Interviewer: The binder covers a patch of helices and loops on arsenate reductase (glutaredoxin) from Bacteroidota, where hydrophobic side chains lie among charged and polar ones.

The target sequence is: MIIYYNPRCSKCREAKELLEDNKCDFEIRDYLSIPPSKKEIKDLLDKLGVLAYDIIRKKESLFLEKYSDKKYTNTQWIKILSENPILMERPIVVDGEKAVVGRPPVLILDLLNRSKRKK

The starting binder, a nanobody, is: QVQLQESGGGLVQPGGSLRLSCAASGFPVSKYLMSWVRQAPGEGREWVSTILRTKGRTYYADSVEGRFTIARDNVKNTLYLLMDSLKSDDTAVYYCARPGDGGVKGGFGYWGQGTQVTVSS

How should I read the comparisons?

Designer: Structures and outcomes alike are computed, with no experimental measurement behind them. Each round edits the current lead, the best design so far. Numbering is sequential along each chain and follows no antibody scheme.

Interviewer: Round one pairs p.Arg57Ile in CDR2 with p.Val104Leu in CDR3. Arg57 hydrogen-bonds to target Asn22, and Val104 grazes target Leu48 and Val50. Does the variant bind less or more avidly?

Designer: Far less avidly, by prediction. No reliable pose emerges. Losing the hydrogen bond may matter, but this round cannot separate the edits.

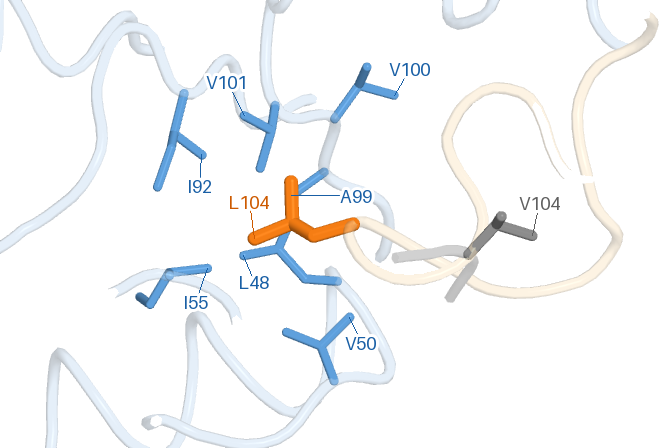
The p.Val104Leu edit is overlaid on the earlier pose near target Leu48 and Val50, with the old side chain gray, the new one orange and target residues blue. Only one of the repeated predictions is pictured each time, with dashes for its possible hydrogen bonds; the description keeps to bonds found in a majority of the models.

Interviewer: Judge p.Lys105Arg with p.Gly107Val, in CDR3. Lys105 forms a salt bridge with target Asp54, and Gly107 brushes target Leu107. Does binding drop?

Designer: Yes, predicted binding drops, and the binder's placement is uncertain. Arginine keeps the charge, so added bulk or lost glycine flexibility may be responsible.

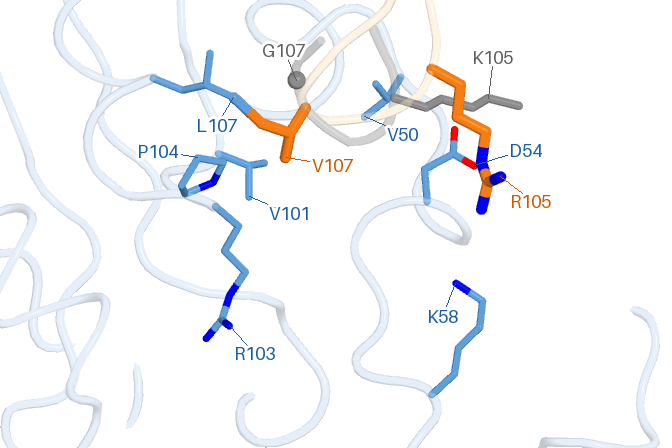
The p.Lys105Arg and p.Gly107Val edits appear with target Asp54, Pro104 and Leu107.

Interviewer: Take p.Leu33Asp with p.Gly103Arg. Leu33 in CDR1 rests against target Leu109 and Asp110, while Gly103 in CDR3 skims target Leu48, Gly49 and Val50. Keep or toss?

Designer: Toss; modelled binding worsens greatly, with no dependable pose. Aspartate would put a negative charge beside target Asp110 and remove hydrophobic packing, though the arginine could also contribute.

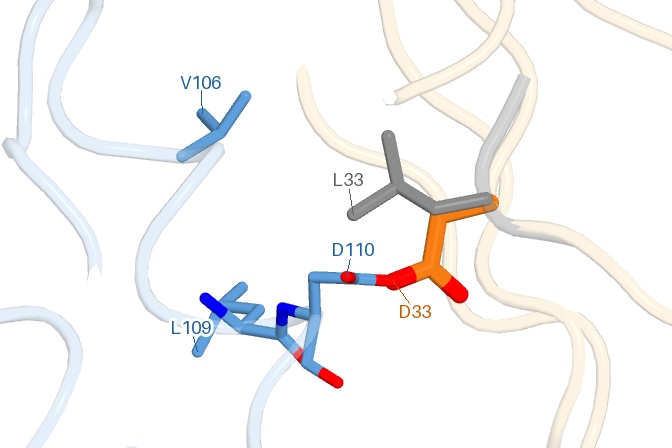
The p.Leu33Asp edit is overlaid near target Val106, Leu109 and Asp110.

Interviewer: Tyr59 in CDR2 lies against target Leu18, Val106 and Leu109 and hydrogen-bonds to Asn22. Rate p.Tyr59Gly as positive, negative or null for affinity.

Designer: Strongly negative, the prediction says. The binder finds no clear placement, probably because glycine removes a ring that spans several hydrophobic side chains, along with its hydroxyl.

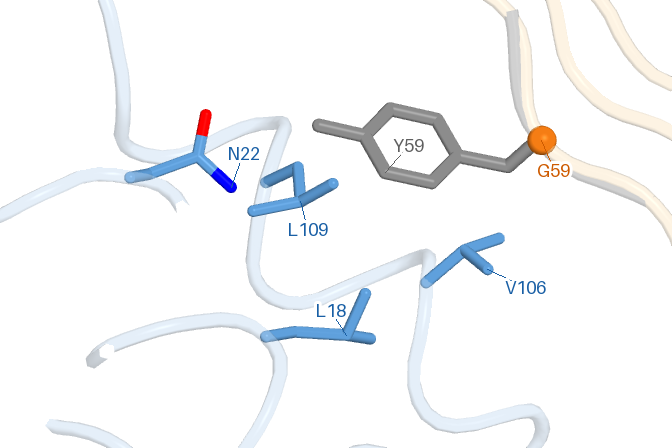
The p.Tyr59Gly edit is overlaid among target Leu18, Asn22, Val106 and Leu109.

Interviewer: Thr50 in CDR2 sits against target Val106. Does p.Thr50Val bind less or more avidly than the current lead?

Designer: Far less avidly in the model, without a trustworthy pose. Valine is similar in size and should suit a hydrophobic neighbour, so the contacts don't explain this.

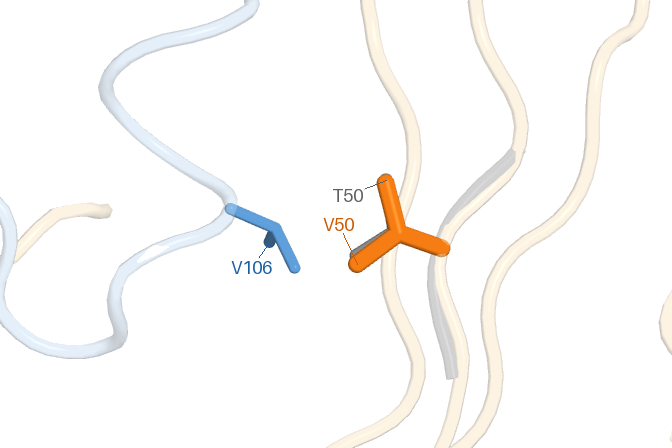
The p.Thr50Val edit is overlaid beside target Val106.

Interviewer: Judge p.Arg57Leu, which replaces the arginine bonded to target Asn22. Does binding drop?

Designer: Yes, computed binding drops steeply, and no pose is convincing. This time the edit stands alone, suggesting that the position needs a polar tip, which neither leucine nor isoleucine has.

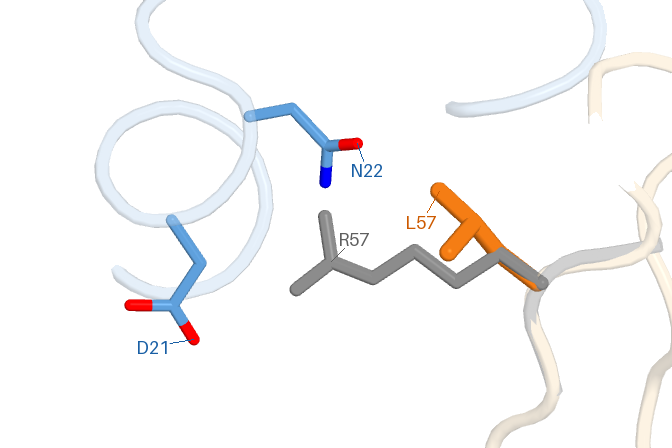
The p.Arg57Leu edit is overlaid near target Asp21 and Asn22.

Interviewer: Pro99 in CDR3 nestles against target Leu107 and Asp110. Keep or toss p.Pro99Arg?

Designer: Toss; expected binding is much worse, and the pose is unresolved. Arginine could in principle pair with that aspartate, but proline's compact ring and backbone restraint probably matter more.

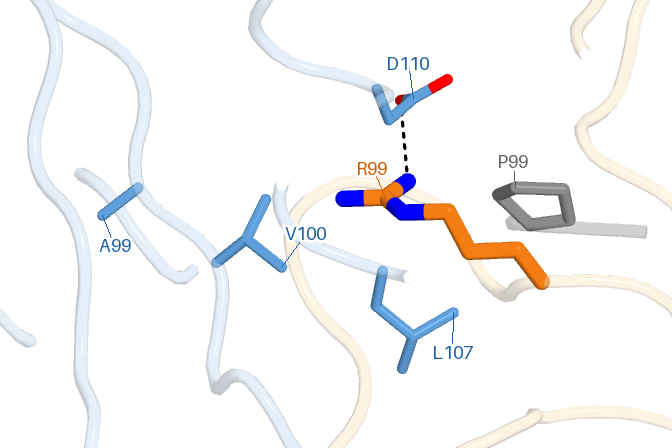
The p.Pro99Arg edit appears with target Leu107 and Asp110.

Interviewer: Thr54 in CDR2 has no consistent contact with the target. How do you rate p.Thr54His for affinity?

Designer: Positive, by prediction, so this becomes the current lead. His54 lightly touches target Asn113, and binder Arg57 gains a hydrogen bond to the backbone of target Asp21. The benefit may come indirectly, from how the loop settles.

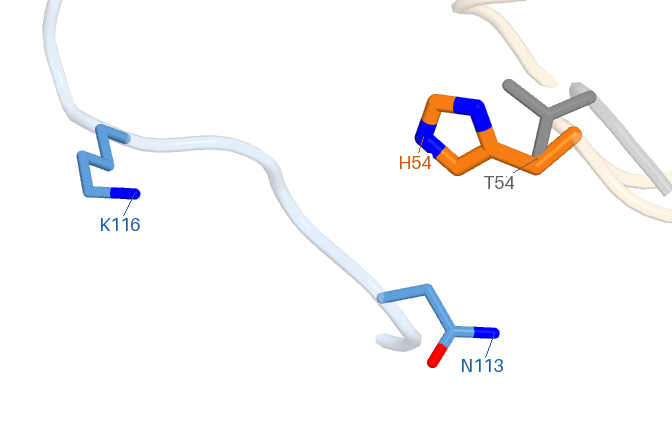
The p.Thr54His edit appears with target Asn113 and Lys116.

Interviewer: Consider p.His54Lys with p.Lys55Gly. His54 grazes target Asn113, while its neighbour Lys55 makes no lasting contact. Is binding less or more avid?

Designer: Less avid, as modelled. Lys54 still grazes target Asn113 and Gly55 stays unengaged, but binder Lys105 loses its salt bridge with target Asp54. The local contacts offer no clear explanation.

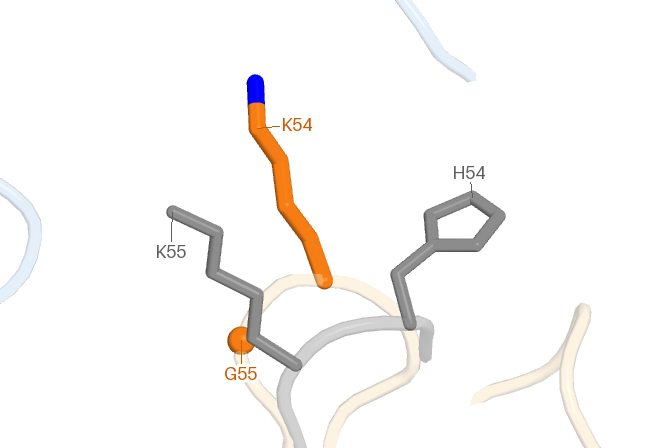
The p.His54Lys and p.Lys55Gly edits are shown with the old binder laid onto the new pose and no target residue close enough to draw.

Interviewer: Judge p.Leu33Met, at the leucine that meets target Leu109 and Asp110. Does binding drop?

Designer: Yes, it is predicted to drop. Met33 contacts target Val106, Leu107 and Asp110 but leaves Leu109. Binder Pro99 loses its packing against target Leu107, and binder Lys105 its salt bridge. The longer, unbranched chain may disturb the neighbouring fit.

Interviewer: That needs its place in the sequence, since p.Leu33Met is round twelve. Round ten is p.Tyr59Ala, at the tyrosine touching target Leu18, Asn22, Val106 and Leu109. Does binding drop there?

Designer: Yes, predicted binding falls sharply, with no settled pose. A methyl group apparently replaces the ring no better than glycine does.

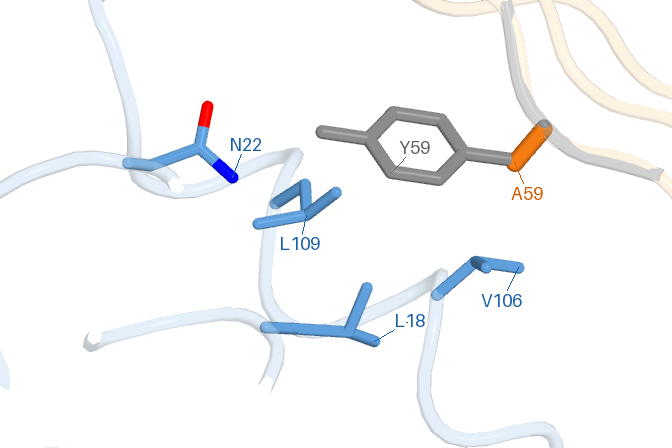
The p.Tyr59Ala edit is overlaid among target Leu18, Asn22, Val106 and Leu109.

Interviewer: Round eleven pairs p.Val104Trp with p.Gly107Asp. Val104 brushes target Val50, and Gly107 brushes target Arg103 and Leu107. Keep or toss?

Designer: Toss; computed binding worsens. Trp104 packs against target Val101 and Leu107, while Asp107 finds no steady partner. Binder Arg53 and Arg57 lose hydrogen bonds to the backbones of target Leu112 and Asp21, and binder Pro99 leaves target Leu107. The pair seems to gain local packing at the expense of the wider fit.

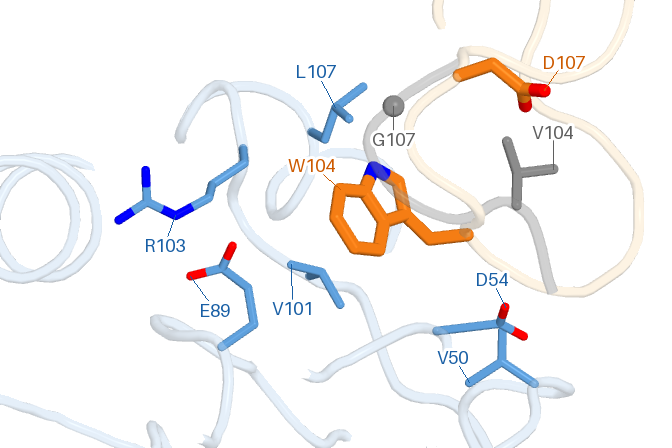
The p.Val104Trp and p.Gly107Asp edits appear with target Val50, Val101, Arg103 and Leu107.

Interviewer: Now rate round twelve, p.Leu33Met, beside target Leu109 and Asp110.

Designer: Negative for predicted affinity, so Leu33 stays. Its shifted contacts suggest that hydrophobicity alone is insufficient here.

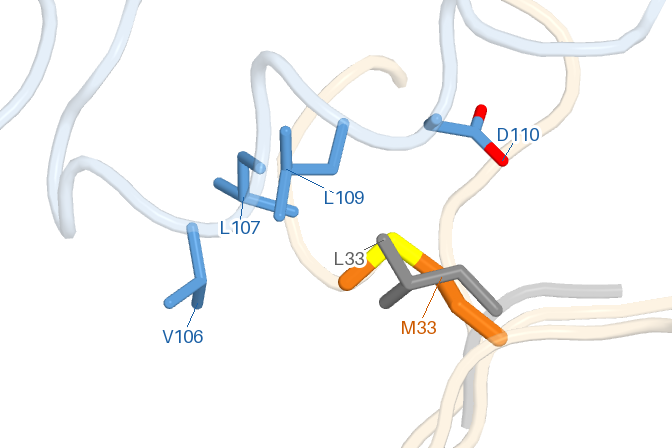
The p.Leu33Met edit appears with target Val106, Leu107, Leu109 and Asp110.

Interviewer: Arg57 now hydrogen-bonds to the backbone of target Asp21. Does p.Arg57Lys bind less or more avidly?

Designer: More avidly, by prediction, and Lys57 joins His54 in the current lead. It forms a salt bridge with target Asp21, a plausible source of the gain. Binder Lys105 loses its own bridge here too, so that contact appears dispensable.

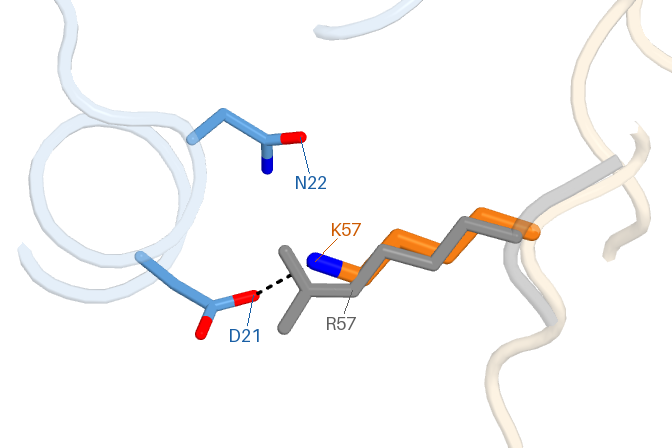
The p.Arg57Lys edit appears with target Asp21 and Asn22.

Interviewer: Phe108 in CDR3 leans on target Pro104 and Leu107. Judge p.Phe108Asn: does binding drop?

Designer: Yes, modelled binding drops, and the pose changes. Asn108 hydrogen-bonds to the backbones of target Leu48 and Gly49 and lies against Val50. The aromatic ring probably helps hold the binder on its original hydrophobic patch.

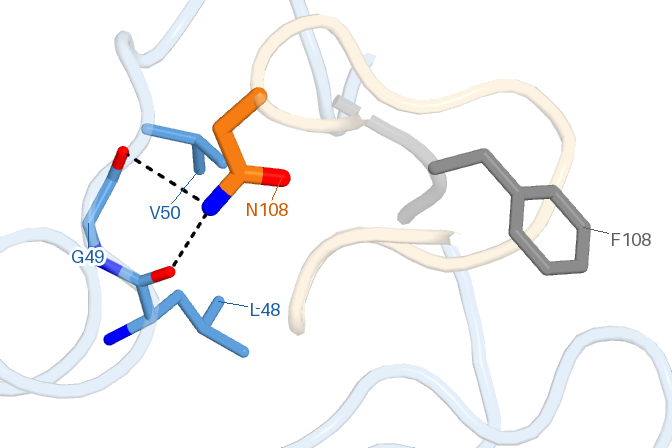
The p.Phe108Asn edit appears near target Leu48, Gly49 and Val50, with the old binder laid onto the new pose.

Interviewer: Take p.Lys57Arg with p.Lys105His. Lys57 pairs with target Asp21, while Lys105 now only skims target Val50 and Asp54. Keep or toss?

Designer: Toss; expected binding worsens. Arg57 hydrogen-bonds to target Asn22 and the Asp21 backbone, and His105 rests against target Asp54. Giving up the Lys57 salt bridge is a likely cost, although histidine's share is unknown.

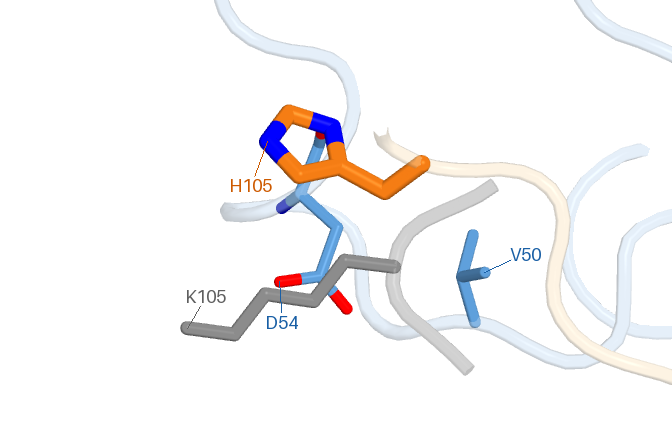
The p.Lys105His edit appears with target Val50 and Asp54.

Interviewer: Rate p.Leu33Val with p.Tyr59Gln for affinity. Leu33 meets target Leu109 and Asp110, and Tyr59 meets target Leu18, Asn22, Val106 and Leu109.

Designer: Strongly negative in the prediction, with no reliable placement. Both edits shrink side chains around target Leu109, which plausibly undermines the packing, but neither can be blamed alone.

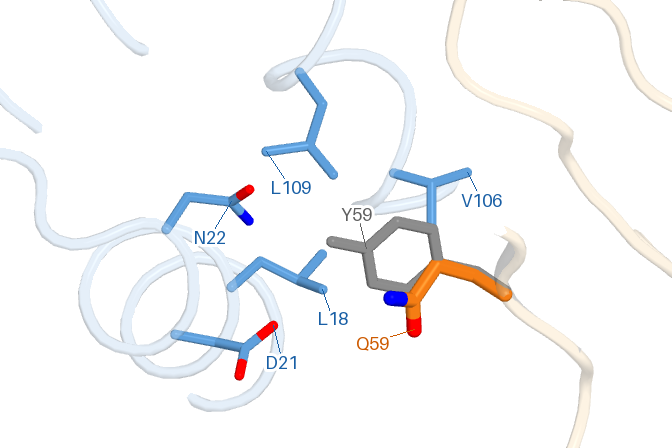
The p.Tyr59Gln edit is overlaid among target Leu18, Asp21, Asn22, Val106 and Leu109.

Interviewer: Consider p.Gly102Tyr with p.Gly106Leu, in CDR3. Gly102 just reaches target Leu48, and Gly106 has no stable contact. Is binding less or more avid?

Designer: More avid, as computed, and both edits enter the current lead. Tyr102 covers target Leu48 and Gly49 and hydrogen-bonds to the Asp46 backbone. Leu106 packs against target Val50, Asp54 and Val101. Together they seem to fill space the glycines leave empty, though their separate contributions are unknown.

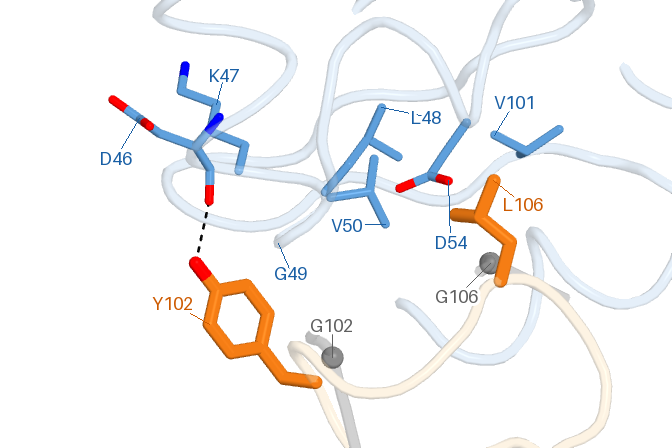
The p.Gly102Tyr and p.Gly106Leu edits appear with target Asp46, Leu48, Gly49, Val50, Asp54 and Val101.

Interviewer: Which design ranks highest overall?

Designer: The one carrying p.Thr54His, p.Arg57Lys, p.Gly102Tyr and p.Gly106Leu. Its predicted binding is far better than the starting design's, and its interface is modelled with confidence.

Its sequence is: QVQLQESGGGLVQPGGSLRLSCAASGFPVSKYLMSWVRQAPGEGREWVSTILRHKGKTYYADSVEGRFTIARDNVKNTLYLLMDSLKSDDTAVYYCARPGDYGVKLGFGYWGQGTQVTVSS

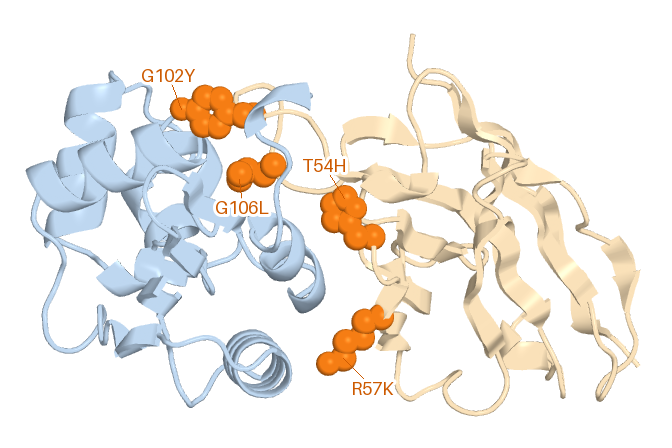
The whole final complex shows the target in pale blue and the binder in pale orange, with side chains that differ from the start as orange spheres.

Interviewer: What does this target want from a binder?

Designer: The predictions favor close packing over target Pro104, Val106, Leu107 and Leu109. The binder supplies it through aromatic Tyr59 and Phe108 and the specific shapes of Leu33, Thr50 and Pro99, along with Leu52 and framework Trp47, which no round tests.

Around that core, they favor positive charges facing acidic residues: binder Lys57 with target Asp21, and binder Arg53 with target Asp110, despite the nearby target Arg114. They also favor histidine at binder position 54, and the pair Tyr102 and Leu106 extending CDR3 across the surface around target Leu48 and Val50.

They disfavor shrinking the binder's Tyr59 or Phe108, making position 57 hydrophobic, or replacing Pro99 with arginine. Even conservative swaps at binder positions 33 and 50 lower predicted binding, and a new contact is worth having only if the rest of the interface still fits.